Q: What surface does this minibinder cover on its target, a DUF309 domain-containing protein from a Marinimicrobia bacterium?

Target sequence: MLTNEEKVNHLFEAGRRLFNSGEYFDAHEEWEEMWSEFNLPDRLFVQGLIQVTVSLYHLLTGNLKGSRNLMGRAIDKLTRRGPNGGRWNPSQRGINSTTFIEEIERCAKEINRIDNPADFNWNLVPRLQSAEKNREEEQL

Starting binder sequence: PLSPGESRRILEEMERLLRQYVSESEYREILRYLEQFRRRRGGDDSDDEVLAILYLFLLTYVMETGEISPEYRRFRRRFRRYRRRRRRRRRQ

A model of the two together, with the target as the first chain:
Amino acid sequence: MLTNEEKVNHLFEAGRRLFNSGEYFDAHEEWEEMWSEFNLPDRLFVQGLIQVTVSLYHLLTGNLKGSRNLMGRAIDKLTRRGPNGGRWNPSQRGINSTTFIEEIERCAKEINRIDNPADFNWNLVPRLQSAEKNREEEQL
Amino acid sequence: PLSPGESRRILEEMERLLRQYVSESEYREILRYLEQFRRRRGGDDSDDEVLAILYLFLLTYVMETGEISPEYRRFRRRFRRYRRRRRRRRRQ
Repeated sequence: MLTNEEKVNHLFEAGRRLFNSGEYFDAHEEWEEMWSEFNLPDRLFVQGLIQVTVSLYHLLTGNLKGSRNLMGRAIDKLTRRGPNGGRWNPSQRGINSTTFIEEIERCAKEINRIDNPADFNWNLVPRLQSAEKNREEEQL
Repeated sequence: PLSPGESRRILEEMERLLRQYVSESEYREILRYLEQFRRRRGGDDSDDEVLAILYLFLLTYVMETGEISPEYRRFRRRFRRYRRRRRRRRRQ
């Protein structure tokens, strides 16, 4: 039987893989399970990731207004609600969170700039890369 | 695929939950969006896509309250099972 910590880690990694595959609905389901069913010390970080993911799903379905609203809320959590003066650990939950957040901020600027959801440049959506150690392993 | 009655019951429960979290004007805005979405699909009545979108509206408002009701949590698990059954049947 898995411990709660093991269940949480499994859900986080499943959501990460699904997010990186562009399966945003499925990714949010894994992360929402973790967020709703467990007492997480970084609950706001996970909520921010969920909100990025749901924002991108709304964008895919043509809801530009909903996408903007959620992305703004996600960025607030990822940049202003962490325990280190608003910041999260650069390797929060084993991902390169600094790089991801920087790239998501650029993504948010594009979402705010365009008038039509069909104009969004999907190449701006970052991958959730492993922290530097794991990233080197993935590149091999 | 699952029966039309099951899809309808899921939709009805989602709408009931959503109305607990949104104002009337927000609810009408969501309905307008869903109508636009249906028209862009060329009249395809895929319940699964509409249900997914409606669920994500519900999630948006639940997350902003910071409170997860037991009713919402039970529905979320039911909806996840419903979606898994739909995917399995499509692959058969």

A: It covers a mostly helical face, where aromatic and aliphatic side chains lie beside an acidic strip. The binder's third helix rests on the nonpolar part, its fourth runs along the acids, and its second reaches a target loop. All structures and binding outcomes here are computer predictions, not measurements. Each mutant is compared with the parent, the best design so far.

Q: What does p.Tyr33Phe + p.Ile68Asn do to the binder?

A: It comes out level in the prediction, so the parent stays. Without its hydroxyl, binder residue 33 loses its hydrogen bonds to target Thr61 but lies against Thr61, Gly62 and Asn63. Binder Asn68 keeps the isoleucine's contacts and adds hydrogen bonds to target Ser36. The gains and losses may cancel.

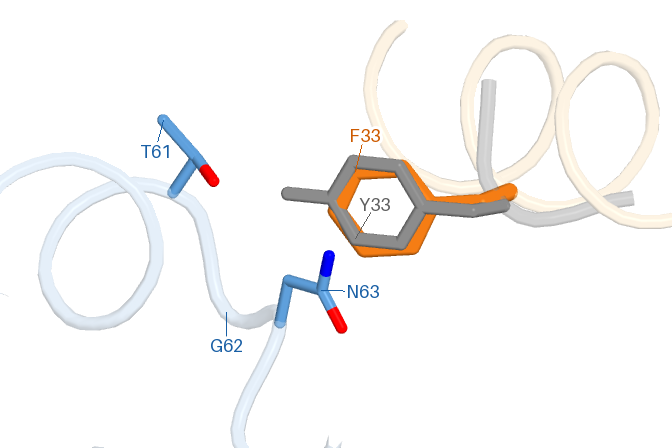
Binder p.Tyr33Phe, with the old side chain gray, the new one orange, and target Thr61, Gly62 and Asn63 blue. Here and below, any dashes link polar atoms that lie close in one sampled model; only those that persist from model to model count as bonds in the text.

Q: And p.Phe37Tyr + p.Glu64Asp?

A: This mutant comes out behind. Either ring at binder position 37 touches target Thr61. Binder Asp64 keeps the salt bridge to target Arg73 but no longer packs against it. Shorter reach may be the cost, though neither mutation is tested alone.

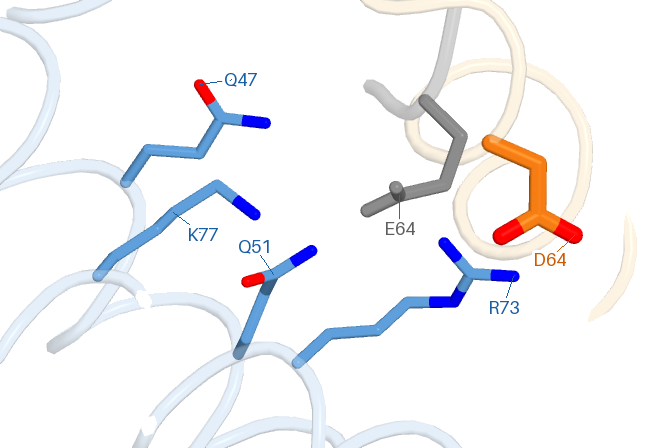
Binder p.Glu64Asp with target Gln47, Gln51, Arg73 and Lys77.

Q: How does p.Glu29Trp + p.Ala52His fare?

A: The prediction is a tie, and neither mutation is kept. Tryptophan at binder position 29 gives up a salt bridge to target Lys65. Binder His52 still touches target Phe25 and also reaches Tyr57 with a hydrogen bond, which may compensate.

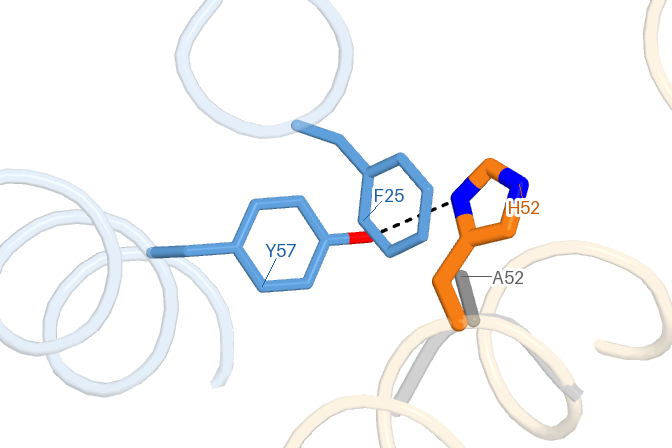
Binder p.Ala52His beside target Phe25 and Tyr57.

Q: What about p.Ala52Met + p.Thr65Ser?

A: It comes out ahead in the prediction and becomes the parent. Where alanine touches only target Phe25, the long, flexible methionine lies against both Phe25 and Tyr57. Binder residue 65 has no steady target contact in either form, so covering those rings is the likelier explanation, although the mutations are not separated.

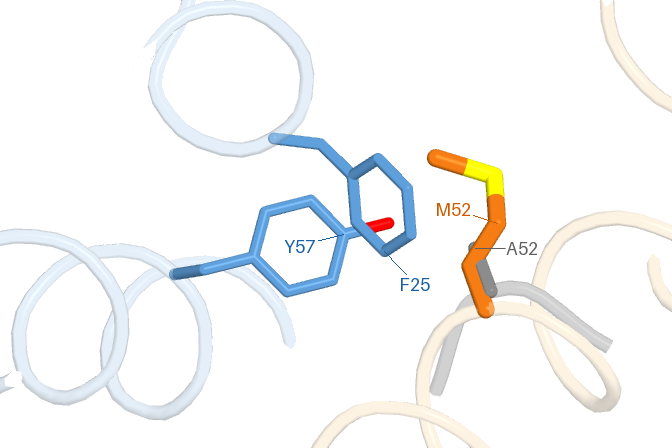
Binder p.Ala52Met beside target Phe25 and Tyr57.

Q: On that parent, what comes of p.Tyr33Phe + p.Ile68Leu?

A: The two come out about even, so the parent stands. Binder Phe33 again trades hydrogen bonds for packing along the target loop. Binder Leu68 meets target Trp35 and Ser36 just as isoleucine does, as one might expect of such similar side chains.

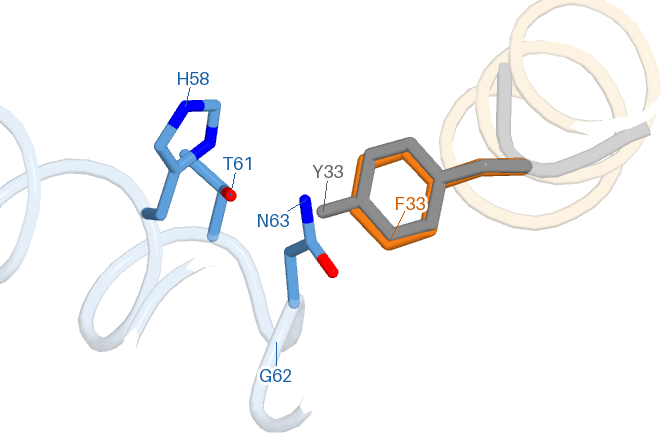
Binder p.Tyr33Phe with target His58, Thr61, Gly62 and Asn63.

Q: And p.Phe37Trp + p.Leu56Ala?

A: Predicted binding hardly moves, and neither is carried forward. Binder Trp37 still rests on target Thr61. Binder Leu56 touches target Phe25, His28, Val54 and Tyr57, while alanine keeps only Tyr57. New contacts elsewhere, including a hydrogen bond from binder Thr60 to target His58, may offset that loss.

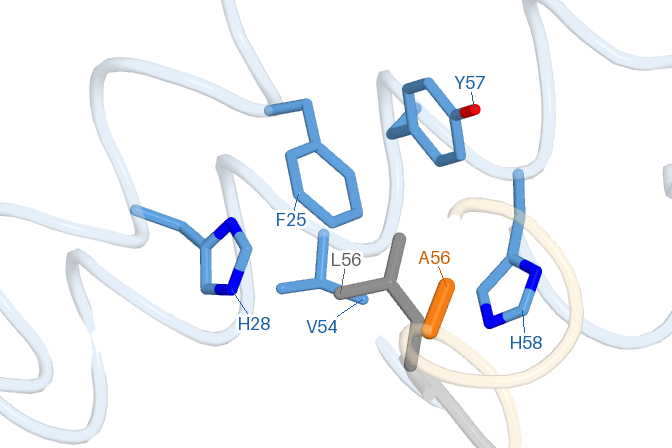
Binder p.Leu56Ala among target Phe25, His28, Val54, Tyr57 and His58.

Q: What happens with p.Tyr33Phe + p.Ile53Phe + p.Glu64Asp + p.Arg73Lys?

A: It falls far behind in the prediction. Binder Ile53 sits against target Thr61, which the bulkier phenylalanine only grazes. Binder Lys73 loses the arginine's bonds to target Ser36 and Glu37, and binder Phe33 loses its hydrogen bonds. Binder Asp64 stays well connected, pairing with target Arg73 and Lys77. Poor fit around target Thr61 is plausible, but no single mutation can be blamed.

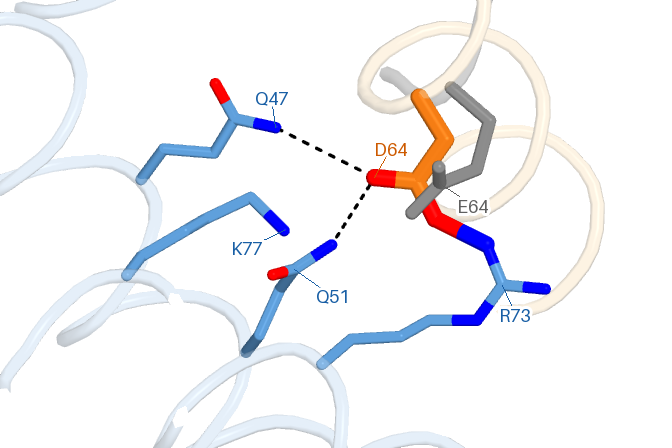
Binder p.Glu64Asp near target Gln47, Gln51, Arg73 and Lys77.

Q: How about p.Leu56Glu + p.Arg83Tyr?

A: The prediction puts it behind the parent. Binder Glu56 keeps the leucine's neighbors and hydrogen-bonds to target His28, but a charge in such nonpolar surroundings may be costly. Binder Tyr83 exchanges salt bridges with target Asp26 and Glu29 for a hydrogen bond to Asp26. Either change could account for the drop.

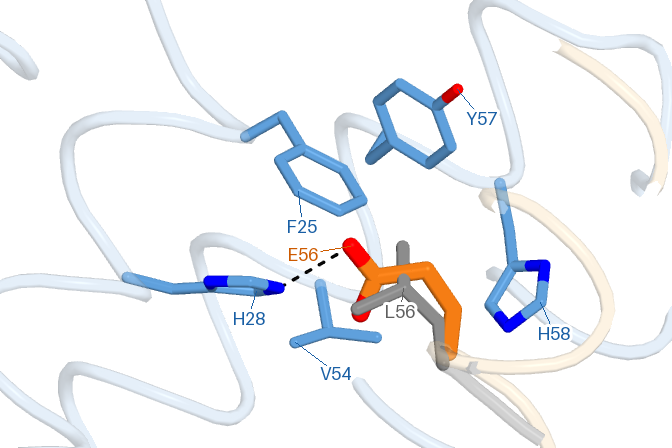
Binder p.Leu56Glu among target Phe25, His28, Val54, Tyr57 and His58.

Q: Where does p.Glu64Gln + p.Arg77Lys land?

A: Level with the parent, which stays. Binder Gln64 still lies along target Arg73, with a hydrogen bond replacing the salt bridge, though its bond to target Gln51 goes. This suggests that charge is dispensable there. Binder residue 77 only brushes target Glu37 either way.

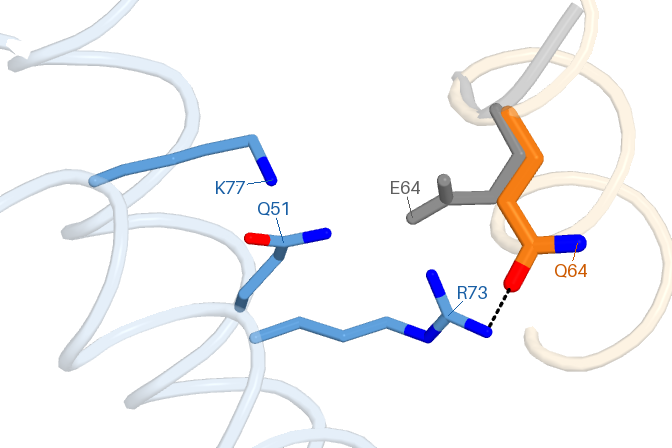
Binder p.Glu64Gln with target Gln51, Arg73 and Lys77.

Q: And p.Tyr33Trp + p.Arg40Val + p.Met63Arg + p.Gly66Ile?

A: That mutant comes out a long way behind. Binder Met63 nestles against target Trp35, Gln47 and Ile50; arginine finds a salt bridge to target Glu32 but brings charge into a largely nonpolar site. Binder Trp33 and Val40 lose their predecessors' hydrogen bonds to target Thr61, while binder Ile66 makes little contact. The damage may well be shared.

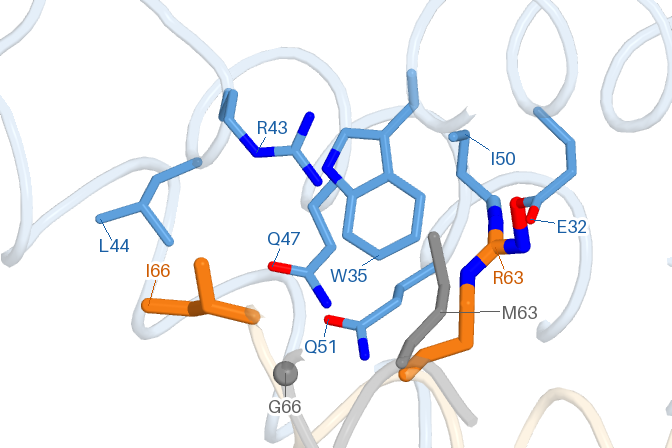
Binder p.Met63Arg + p.Gly66Ile with target Glu32, Trp35, Arg43, Gln47 and Ile50.

Q: What of p.Tyr33Gln + p.Met63Tyr + p.Gly66Tyr + p.Ile68Trp?

A: It trails by a wide margin in the prediction. Binder Tyr63 hydrogen-bonds to target Glu32 but loses the methionine's contact with Trp35. Binder Trp68 also extends to target Glu32, so the new rings may crowd this area. Binder Gln33 nearly lets go of the target loop, and binder Tyr66 only skims target Arg43.

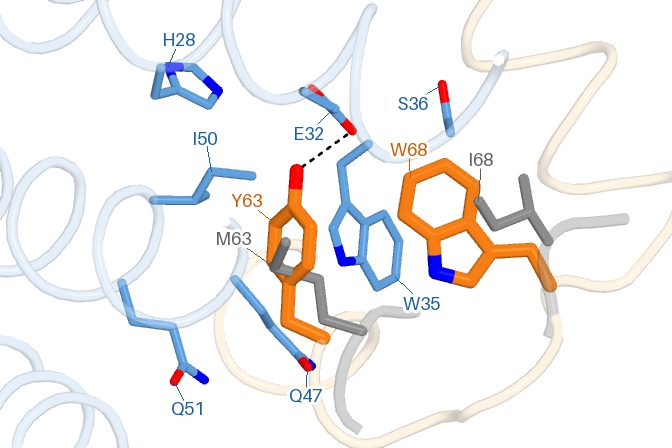
Binder p.Met63Tyr + p.Ile68Trp with target Glu32, Trp35, Ser36, Gln47 and Ile50.

Q: How does p.Arg40Ile + p.Phe57Tyr + p.Met63Tyr + p.Phe79Trp compare?

A: It comes out far behind, by more than the contacts explain. Binder Ile40 loses a hydrogen bond to the backbone of target Thr61, and binder Arg73 loses its bonds to target Ser36 and Glu37. Yet binder Tyr63 keeps the methionine's partners, and binder Tyr57 and Trp79 add hydrogen bonds to target Asn63 and Glu29, respectively.

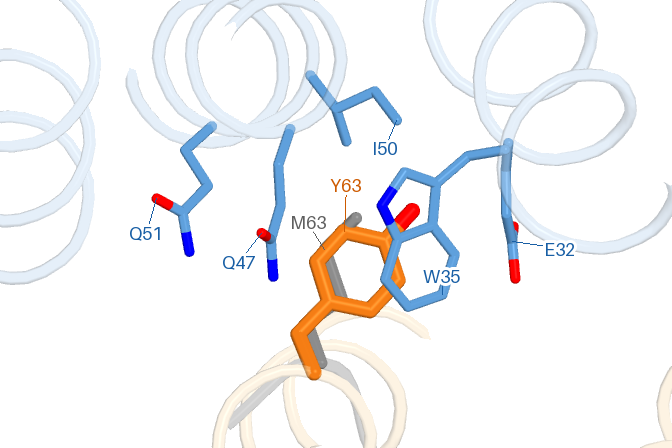
Binder p.Met63Tyr among target Glu32, Trp35, Gln47, Ile50 and Gln51.

Q: And p.Phe79Trp + p.Arg83Lys?

A: This pair ends up behind in the prediction. Either ring at binder position 79 scarcely reaches target Phe25. Binder Lys83 keeps the salt bridge to target Glu29 but loses the one to Asp26. Arginine's broad, charged tip may be better at spanning both acids.

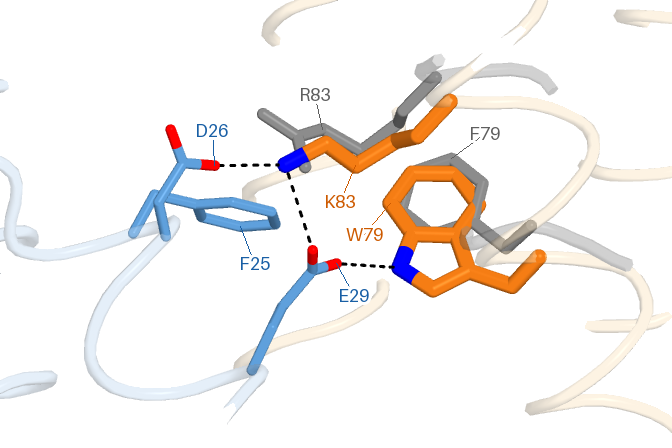
Binder p.Phe79Trp + p.Arg83Lys near target Phe25, Asp26 and Glu29.

Q: What does p.Met52Ala + p.Arg76Asp give?

A: A mutant far behind the parent. Returning to alanine removes the contact with target Tyr57. Binder Arg76 forms salt bridges with target Glu32 and Glu33, whereas aspartate loses them and puts a negative charge near Glu32. Repulsion probably compounds the lost packing.

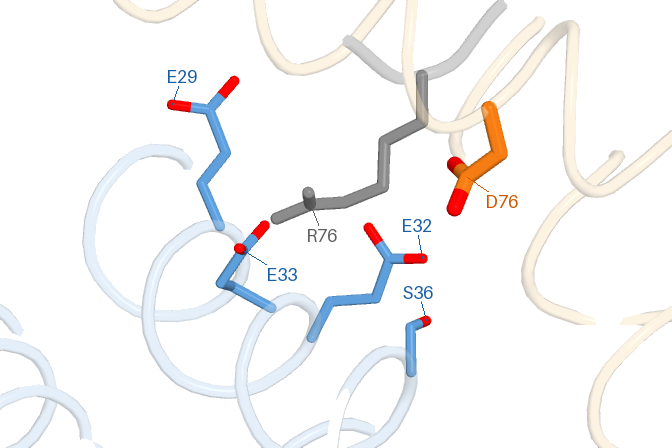
Binder p.Arg76Asp with target Glu29, Glu32, Glu33 and Ser36.

Q: What about p.Tyr33Phe + p.Glu49Thr + p.Leu56Ala + p.Arg87Lys?

A: The prediction places it ahead, and all four mutations pass into the new parent. Binder Lys87 pairs with target Asp26 and Glu29, where arginine reaches only Asp26. Binder Phe33 swaps hydrogen bonds for packing along the target loop. Binder Ala56 retains only target Tyr57, which binder Thr49 now grazes. The mutations at 33 and 56 have each appeared in tied mutants, so the gain may come from the other two or from the combination.

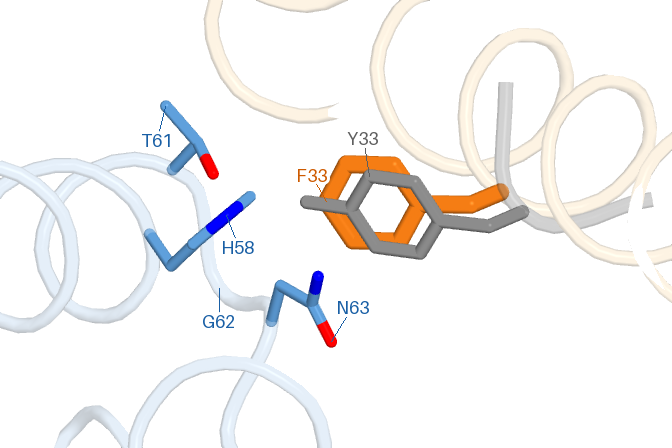
Binder p.Tyr33Phe beside target His58, Thr61, Gly62 and Asn63.

Q: From there, how does p.Arg73Lys + p.Arg86Val do?

A: It draws level and is not kept. Binder Lys73 gains a hydrogen bond to the backbone of target Ser36, which this parent's arginine hardly reaches, but with no predicted benefit. Binder residue 86 has no steady target contact before or after.

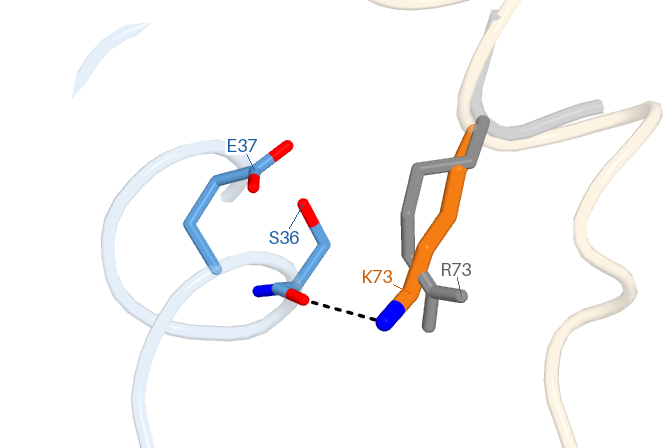
Binder p.Arg73Lys beside target Ser36 and Glu37.

Q: And p.Arg40Glu + p.Ile68Leu?

A: It is neither ahead nor behind, so the parent remains. Binder Glu40 loses the arginine's hydrogen bond to the backbone of target Thr61, while binder Leu68 touches target Ser36 as well as Trp35. Both effects may be small, or they may balance.

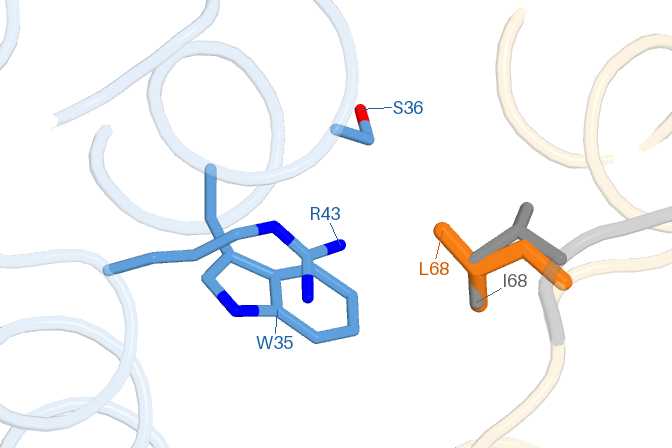
Binder p.Ile68Leu with target Trp35, Ser36 and Arg43.

Q: What happens with p.Pro1Ser + p.Arg73Lys?

A: The prediction is essentially unchanged, and neither is adopted. Binder residue 1 makes no lasting target contact in either form, and binder Lys73, like the arginine, only brushes target Ser36. Both positions appear peripheral in this parent.

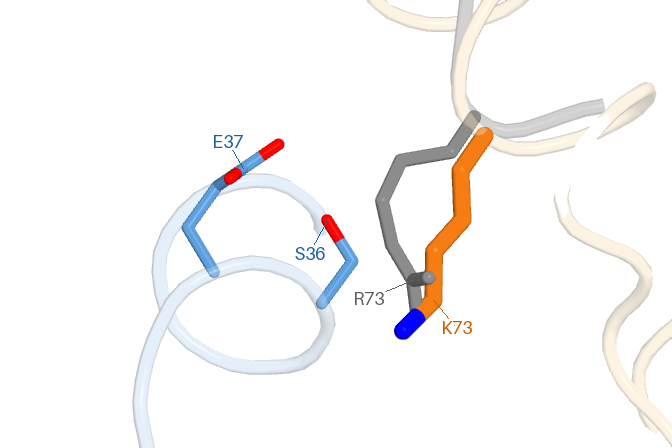
Binder p.Arg73Lys near target Ser36 and Glu37.

Q: Which design is best overall?

A: The one carrying p.Tyr33Phe + p.Glu49Thr + p.Ala52Met + p.Leu56Ala + p.Thr65Ser + p.Arg87Lys. It comes out ahead of the starting binder, and its interface is predicted with confidence.

Final sequence: PLSPGESRRILEEMERLLRQYVSESEYREILRFLEQFRRRRGGDDSDDTVLMILYAFLLTYVMESGEISPEYRRFRRRFRRYRRRRKRRRRQ

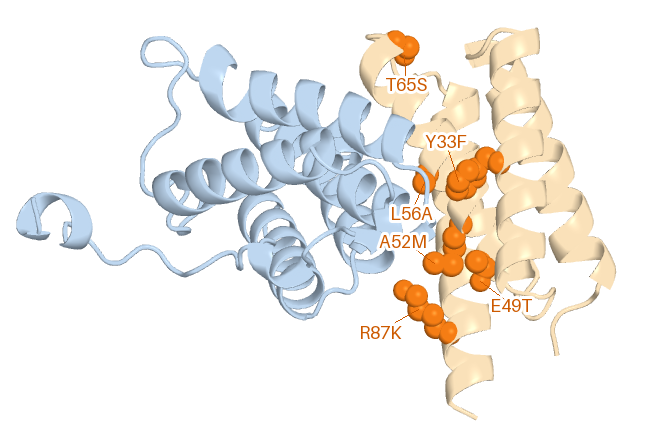
The whole final complex, with the target pale blue, the binder pale orange, and side chains that differ from the start as orange spheres.

Q: So what does this target want from a binder?

A: The predictions favor a nonpolar center flanked by positive charge, though the mutations come in groups and each position's preference is an inference. On the binder's third helix, they favor flexible hydrophobic side chains: Met52 across target Phe25 and Tyr57, and binder Met63 against target Trp35 and Ile50. Binder Ile53, Tyr55, Phe57, Leu59 and Thr60 complete that face. Alanine suffices at binder position 56, and either glutamate or glutamine serves at 64. At binder position 33, phenylalanine or tyrosine covers the target loop.

Along the fourth helix, the favored design sets binder Arg76, Arg80, Arg83 and Lys87 against target Asp26, Glu29, Glu30, Glu33 and Glu37. Binder position 68 is more forgiving, as is 73 in the final design.

The changes to avoid are those seen only in mutants that fall behind, notably an acid at binder position 56 or 76, arginine or tyrosine at 63, phenylalanine at 53, aspartate at 64, tryptophan at 79, and lysine or tyrosine at 83. Extra hydrogen bonds alone are a poor guide; the predictions favor side chains that fit the nonpolar surface and complement the acidic strip.